# An antibody Fv against ribosomal protein eS12

An aspartate projecting from an acidic loop marks this site on eukaryotic eS12, a protein of the small ribosomal subunit. A second acidic loop and a hydrophobic patch lie nearby.

Target sequence: MAEETSLVADKVPEPAVIDAVADAMPDSLEDALRIVLMKARETNGLICGLSEVTRALDRRTAHLCVLADDCEDEEYKKLVTALAKQNNIDLVSMDEREKLAQWAGLTRMAADGSVRKTLKCSCLAVRDFGERTKALDYLLSQLQ

Starting Fv: VH: QVQLTESGPGLVAPSQSLSITCTVSGFFLSLHSEHWVRQPPGKGLEWLVVIKSDGDTYYNSALKSRLSISKDNSKSQVFLKMNSLQTDDTAMYYCARLSSQGYWGQGTTLTVSS VL: DIELTQSPATLSVTPGDSVSLSCRASQSVDNKLHWYQQKSHESPRLLIKYAKTLASGIPSRFSGSGSGTDFTLSINSVETEDFGMYFCQQFKTKLPTFGGGTKLEIK

Predicted structure:
Amino acid sequence: MAEETSLVADKVPEPAVIDAVADAMPDSLEDALRIVLMKARETNGLICGLSEVTRALDRRTAHLCVLADDCEDEEYKKLVTALAKQNNIDLVSMDEREKLAQWAGLTRMAADGSVRKTLKCSCLAVRDFGERTKALDYLLSQLQ
Amino acid sequence: QVQLTESGPGLVAPSQSLSITCTVSGFFLSLHSEHWVRQPPGKGLEWLVVIKSDGDTYYNSALKSRLSISKDNSKSQVFLKMNSLQTDDTAMYYCARLSSQGYWGQGTTLTVSS
Amino acid sequence: DIELTQSPATLSVTPGDSVSLSCRASQSVDNKLHWYQQKSHESPRLLIKYAKTLASGIPSRFSGSGSGTDFTLSINSVETEDFGMYFCQQFKTKLPTFGGGTKLEIK
Repeated sequence: MAEETSLVADKVPEPAVIDAVADAMPDSLEDALRIVLMKARETNGLICGLSEVTRALDRRTAHLCVLADDCEDEEYKKLVTALAKQNNIDLVSMDEREKLAQWAGLTRMAADGSVRKTLKCSCLAVRDFGERTKALDYLLSQLQ
Repeated sequence: QVQLTESGPGLVAPSQSLSITCTVSGFFLSLHSEHWVRQPPGKGLEWLVVIKSDGDTYYNSALKSRLSISKDNSKSQVFLKMNSLQTDDTAMYYCARLSSQGYWGQGTTLTVSS
Repeated sequence: DIELTQSPATLSVTPGDSVSLSCRASQSVDNKLHWYQQKSHESPRLLIKYAKTLASGIPSRFSGSGSGTDFTLSINSVETEDFGMYFCQQFKTKLPTFGGGTKLEIK
């Protein structure tokens, strides 16, 4: 028996809060990456989906790529890594696609705060960071 | 390019404590989990502990009272401590990334002997 | 905890033989199972990811099959460099566990 559940709004803060957090020095690389992705999401600068990310890397419209280690498609991970290197695009790996999906706003939350559904997105690209921020500067300094 | 390197004391007397360090390169500890696994001579692999990217820790329940793990993200180092060593703690100790890629260090030998 | 039982404990073969090694889980681990090879005095080397996917640099004579609770590592035409220990590892839970291993040795 299927049960309908109400979608709970993602944890995406209001734009003014995102701007204020992005202007503060981040506490860590993880914090910087999370803030940058949230800012890019707010301005429609995120590219999600395996084919869409691949095209963005190939066409050099992406400035940053984030790839989850637990992506099960090993050939895809090899392709993304090669394309990013070939096109001189920063590539960051991280442990869990669930955490990456949460930062990209691809999860749905139940009323009790638990995750109801995670949309499939093991790889993200950023085509537009928006304005230059301290979080972005910190992130880019750590990637060099 | 991913590398993990263990360093430790080699020989320790019974009842004393182990302290070993895993130094990593080619990835960021703030974005990945790290595990410790040991292997007694001629025996199988025993998982000990994980420290997650966010600092959360999970321990082998049989050893939890004697283990602690910590890390320094800026130095790319993970630290394992084990108290009250006995001779059956003699083993090769590995640090590892056990998720999708299965990266292992070369290991460091601990001998617990009088 | 999820227990992994490997069988046989030891397998004696002649180079050129084809073999299968078993790993059985006490409860489903879906496809969250890796296979490792470990030669004497070396750290484990990843062979098979996610039950079936060949790791980088691993010869095609190795293959993996199964899902859920029953998993098999197959070696088609064993070569002399293949002798050593083989372990399975589950990562379905936050508490990964290893099988006891299968020793592949020359007859």

All structures and binding effects described here were computed, and none was measured in a laboratory. Residues are numbered sequentially along each chain, not by an antibody scheme. Each variant was built on and compared with the template, the best design up to that point.

## CDR-H1 along the target's strand and helix

The first mutation was heavy-chain His32 to Leu. The histidine hydrogen-bonded to target Asp69 and Ser93 and lay against Ser93 and Met94. Predicted binding was sharply reduced, and the complex could not be modelled reliably. Leucine has no polar side-chain atoms, so the missing hydrogen bonds were the likely cause.

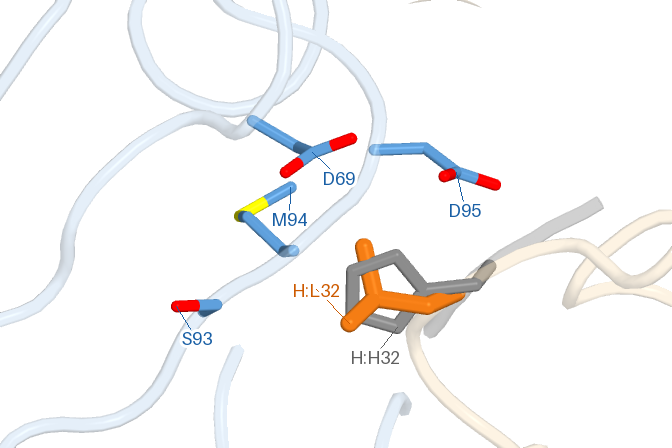
Heavy-chain His32 to Leu near target Asp69, Ser93, Met94 and Asp95, with the old side chain gray, the new one orange and target residues blue. Here and below, any dashes link polar atoms that lie close in one sampled model; some don't hold up in repeat predictions, and the text doesn't count them.

Heavy-chain Ser30, which only grazed target Leu29 and Glu30, was changed to Ala. This gave a predicted gain and became the template. Alanine made equally little contact, but heavy-chain Phe28 now reached target Gln142, and heavy-chain Ser53 hydrogen-bonded to target Glu30. The loop may have settled differently.

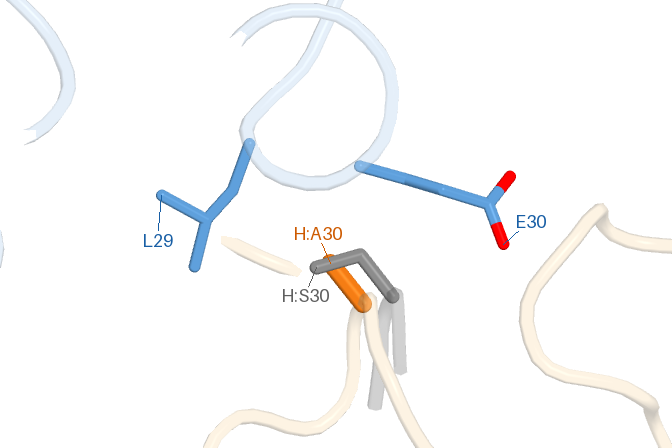
Heavy-chain Ser30 to Ala beside target Leu29 and Glu30.

## The loop from target Asp69 to Glu74

Heavy-chain Ser100 hydrogen-bonded to the backbone of target Asp69 and rested against Asp70. Its mutation to Lys was strongly disfavored by the calculation. Lysine touched both aspartates but lost the hydrogen bond and formed no salt bridge. Despite its complementary charge, it was probably too long for the space.

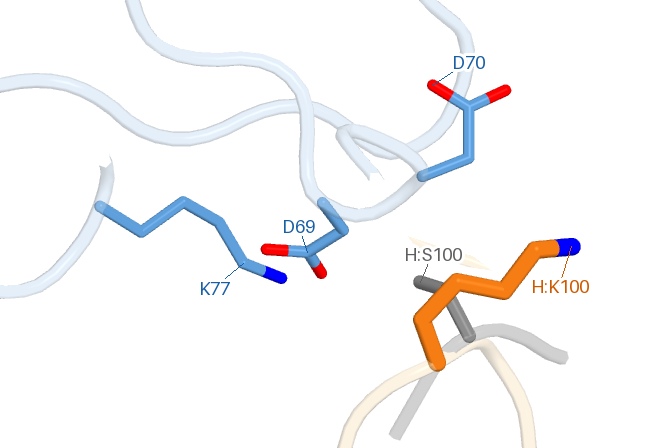
Heavy-chain Ser100 to Lys near target Asp69, Asp70 and Lys77.

Light-chain Tyr50, which lay against target Glu72, was replaced by Ile. The modelled interface deteriorated. Isoleucine still contacted Glu72, but the hydrogen bond from light-chain Asn31 to that glutamate disappeared. The flat ring may have held Glu72 in position better than a branched side chain could.

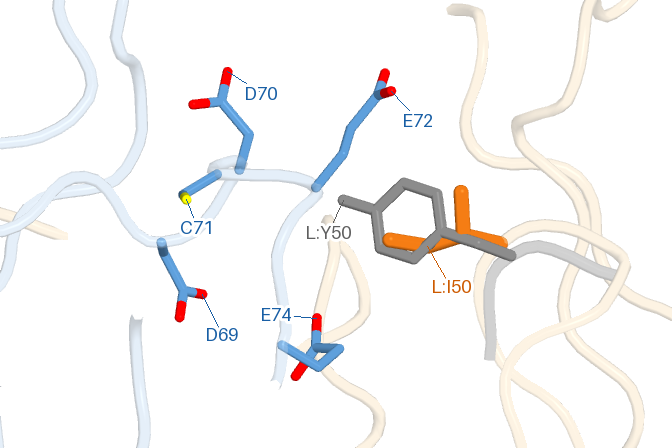
Light-chain Tyr50 to Ile beside target Asp69, Asp70, Cys71, Glu72 and Glu74.

## The heavy-chain loops across the site

One variant combined heavy-chain Ser53 to Pro with Ser100 to Ala. Ser53 had hydrogen-bonded to target Glu30 and Lys99, and Ser100 to the Asp69 backbone. Predicted binding was essentially unchanged, and the template was kept. Proline only brushed the target, while alanine lay against Asp69 and Asp70. The lost hydrogen bonds apparently contributed little, unless the mutations offset each other.

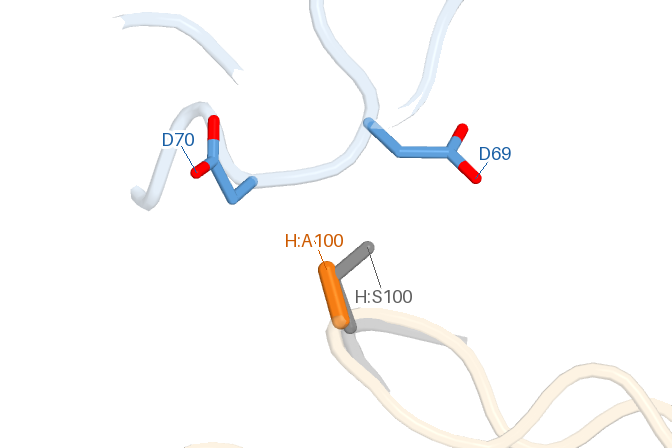
Heavy-chain Ser100 to Ala, one of the paired mutations, beside target Asp69 and Asp70.

Heavy-chain Leu31 to Glu altered a residue that nestled among target Leu29, Glu30, Leu33 and Met94, with a backbone hydrogen bond to Asp95. A large predicted loss followed, with no dependable binding geometry. A carboxylate was presumably ill suited to a mostly hydrophobic patch bordered by another glutamate.

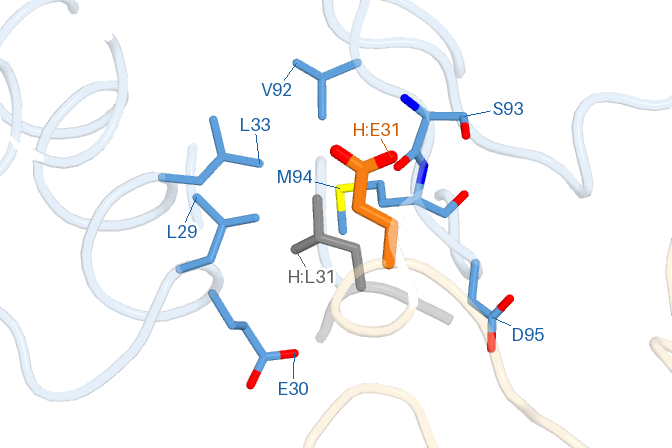
Heavy-chain Leu31 to Glu, overlaid on the template's pose, among target Leu29, Glu30, Leu33 and Val92 through Asp95.

Heavy-chain Asp54 to His was paired with Ser100 to Asn. Asp54 had scarcely reached target Glu30, whereas Ser100 bonded to the Asp69 backbone. The pair was predicted to be harmful. Histidine remained peripheral, and asparagine touched Asp69 and Asp70 without the hydrogen bond. Heavy-chain Phe28 lost target Gln142, and heavy-chain His32 and Ser33 lost hydrogen bonds to target Asp95. Crowding at position 100 was plausible, but the two mutations could not be separated.

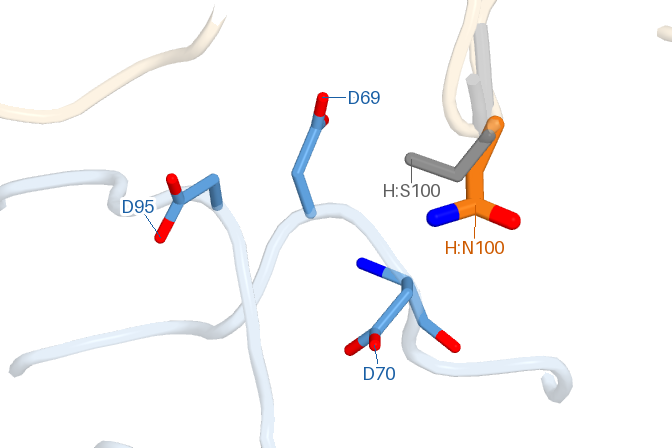
Heavy-chain Ser100 to Asn, one of the paired mutations, near target Asp69, Asp70 and Asp95.

Heavy-chain Ser33, which bonded to target Asp95 through both backbone and hydroxyl, was mutated to Thr. The change was predicted to be harmless but brought no gain and was not adopted. The hydroxyl bond survived, which may have sufficed, although the backbone bond and a bond from heavy-chain His32 to Asp95 were lost.

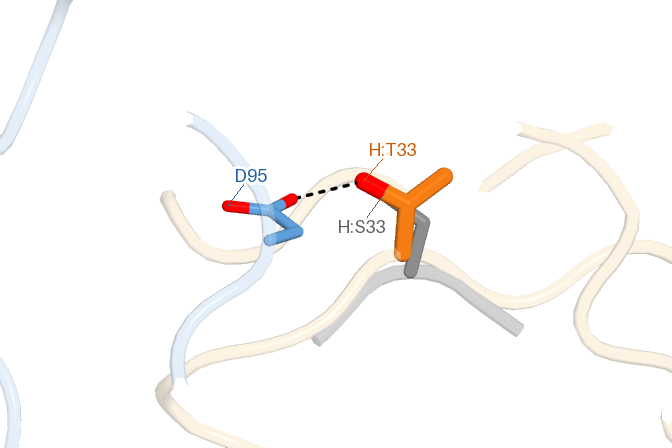
Heavy-chain Ser33 to Thr beside target Asp95.

Heavy-chain Leu31, seated against target Leu29, Leu33 and Met94, was next changed to Ser. The modelled interface deteriorated severely, and the Fv could not be placed with confidence. Since a small neutral residue fared poorly as well as glutamate, the loss of hydrophobic bulk probably mattered in both cases.

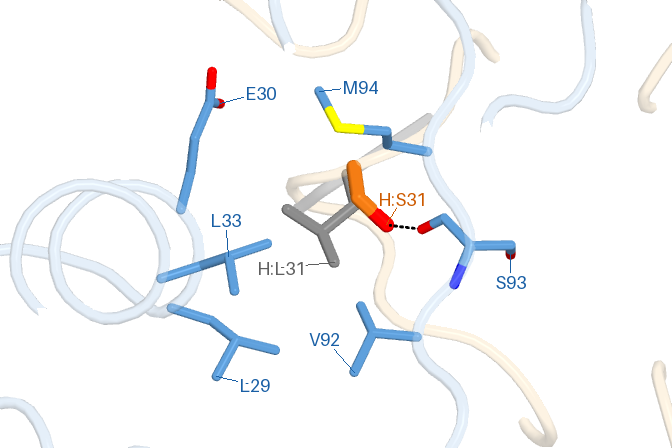
Heavy-chain Leu31 to Ser among target Leu29, Glu30, Leu33, Val92, Ser93 and Met94.

## CDR-H3 and its surroundings

Heavy-chain Ser100 to Ala was then tested alone, removing the hydroxyl at the residue bonded to the target Asp69 backbone. Predicted binding stayed about level, and serine was retained. Alanine contacted Asp69 and Asp70 without that bond, suggesting that size mattered more here than polarity.

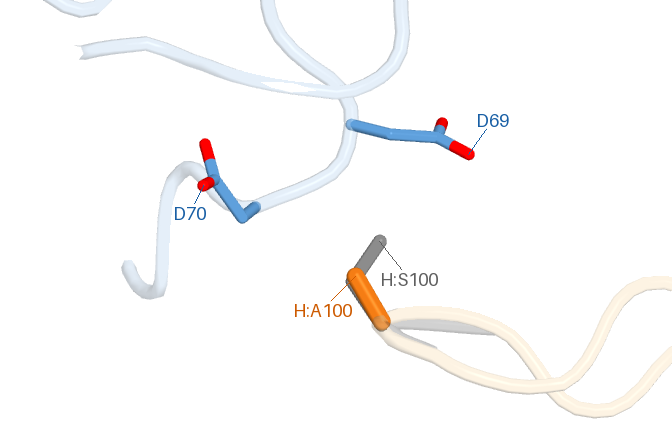
Heavy-chain Ser100 to Ala beside target Asp69 and Asp70.

Heavy-chain Ser99 to Asn and Gln101 to Glu were introduced together. Ser99 had no persistent target contact, and Gln101 lightly touched target Asp69, Glu74 and Lys77. The calculation favored this variant, which became the template. Glu101 formed a salt bridge with Lys77 and lay against Asp69, though close to the like charges of Asp69 and Glu74. Asn99 made no lasting contact. Heavy-chain His32 gained a hydrogen bond to Asp69, while heavy-chain Ser53 lost its bond to target Glu30. The salt bridge may explain the gain, but neither mutation was tested alone.

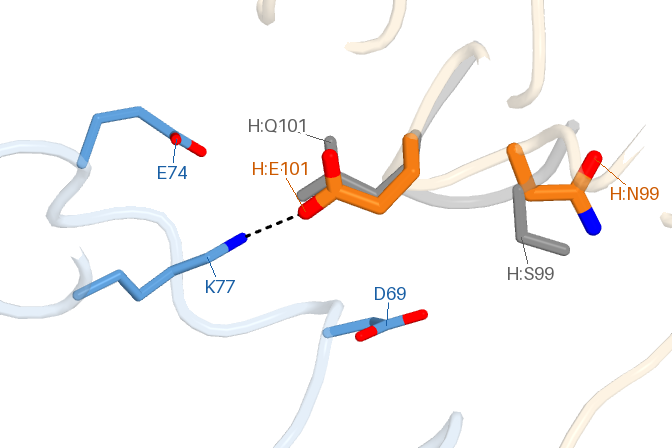
Heavy-chain Gln101 to Glu and Ser99 to Asn, with target Asp69, Glu74 and Lys77.

In this template, heavy-chain Ser100 simply rested against target Asp69 and Asp70, and it was mutated to Gly. Predicted binding was improved, and the mutation was carried forward. Glycine made little contact, but heavy-chain Asn99 now hydrogen-bonded to the side chain and backbone of target Asp95. Heavy-chain Ser53 regained target Glu30, while heavy-chain His32 and the Ser33 backbone let go of Asp95. The added room or flexibility probably allowed Asn99 to engage.

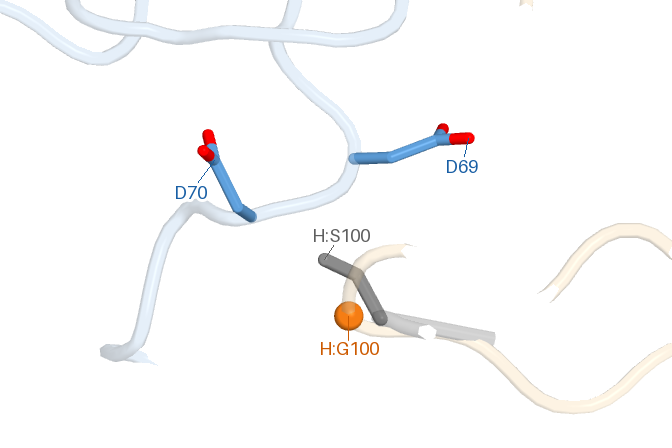
Heavy-chain Ser100 to Gly beside target Asp69 and Asp70.

Another variant joined heavy-chain Phe28 to Gly with Asn99 to Arg. Phe28 had covered target Leu29, Gln142 and Leu143, and Asn99 had bonded to Asp95. The pair was predicted to be very harmful and yielded no credible arrangement of the complex. Removal of the ring, the bulk of arginine, or both could have been responsible.

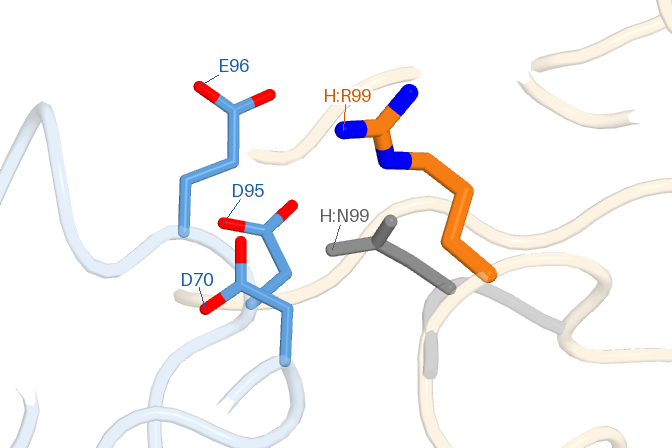
Heavy-chain Asn99 to Arg, one of the paired mutations, near target Asp70, Asp95 and Glu96.

Heavy-chain Arg97, the salt-bridge partner of target Asp69, was changed to Thr. The result was a large predicted loss. Threonine made no consistent target contact. Heavy-chain Asn99 loosened from target Asp95 and heavy-chain Phe28 from Gln142, although heavy-chain His32 and Ser33 recovered contacts with Asp95. A short, neutral side chain probably left the charge of Asp69 uncompensated.

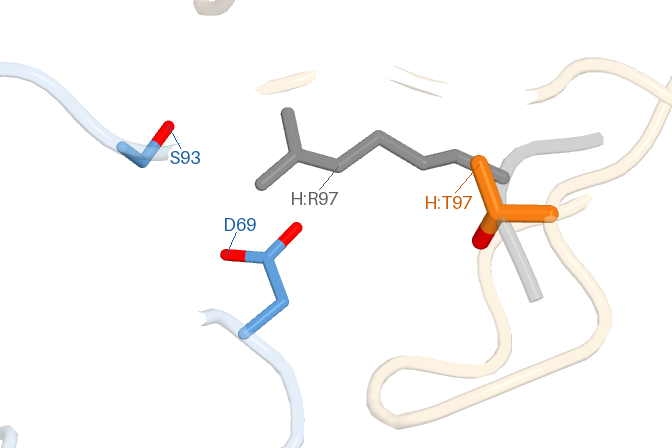
Heavy-chain Arg97 to Thr near target Asp69 and Ser93.

## The resulting interface

The best design carried heavy-chain Ser30 to Ala, Ser99 to Asn, Ser100 to Gly and Gln101 to Glu. It showed a large predicted gain over the start, and its interface was modelled with confidence.

Final Fv: VH: QVQLTESGPGLVAPSQSLSITCTVSGFFLALHSEHWVRQPPGKGLEWLVVIKSDGDTYYNSALKSRLSISKDNSKSQVFLKMNSLQTDDTAMYYCARLNGEGYWGQGTTLTVSS VL: DIELTQSPATLSVTPGDSVSLSCRASQSVDNKLHWYQQKSHESPRLLIKYAKTLASGIPSRFSGSGSGTDFTLSINSVETEDFGMYFCQQFKTKLPTFGGGTKLEIK

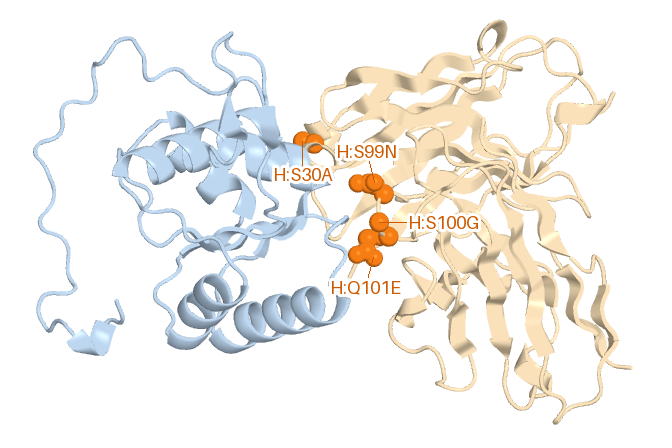
The final complex, with the target pale blue, the Fv pale orange and side chains differing from the start as orange spheres.

Overall, the predictions favored a hydrophobic anchor flanked by polar partners for the target's acidic loops. On the heavy chain, this meant Leu31 against target Leu29, Leu33 and Met94, hydrogen-bonding His32 at target Asp69 and Ser93, and long, positive Arg97 at Asp69. Aromatic light-chain Tyr50 was preferred over isoleucine at target Glu72.

The calculation also favored small residues at heavy-chain positions 30 and 100, with glycine at 100 accompanying an Asn99 that reached target Asp95. Heavy-chain Phe28 on target Leu29 and Leu143, and heavy-chain Glu101 at target Lys77, belonged to the favored interface, though their individual contributions remained unresolved. The changes predicted to be worth avoiding were a polar residue at heavy-chain 31, a nonpolar one at 32, loss of Arg97, and a long side chain at 100, even a positive one facing acidic residues.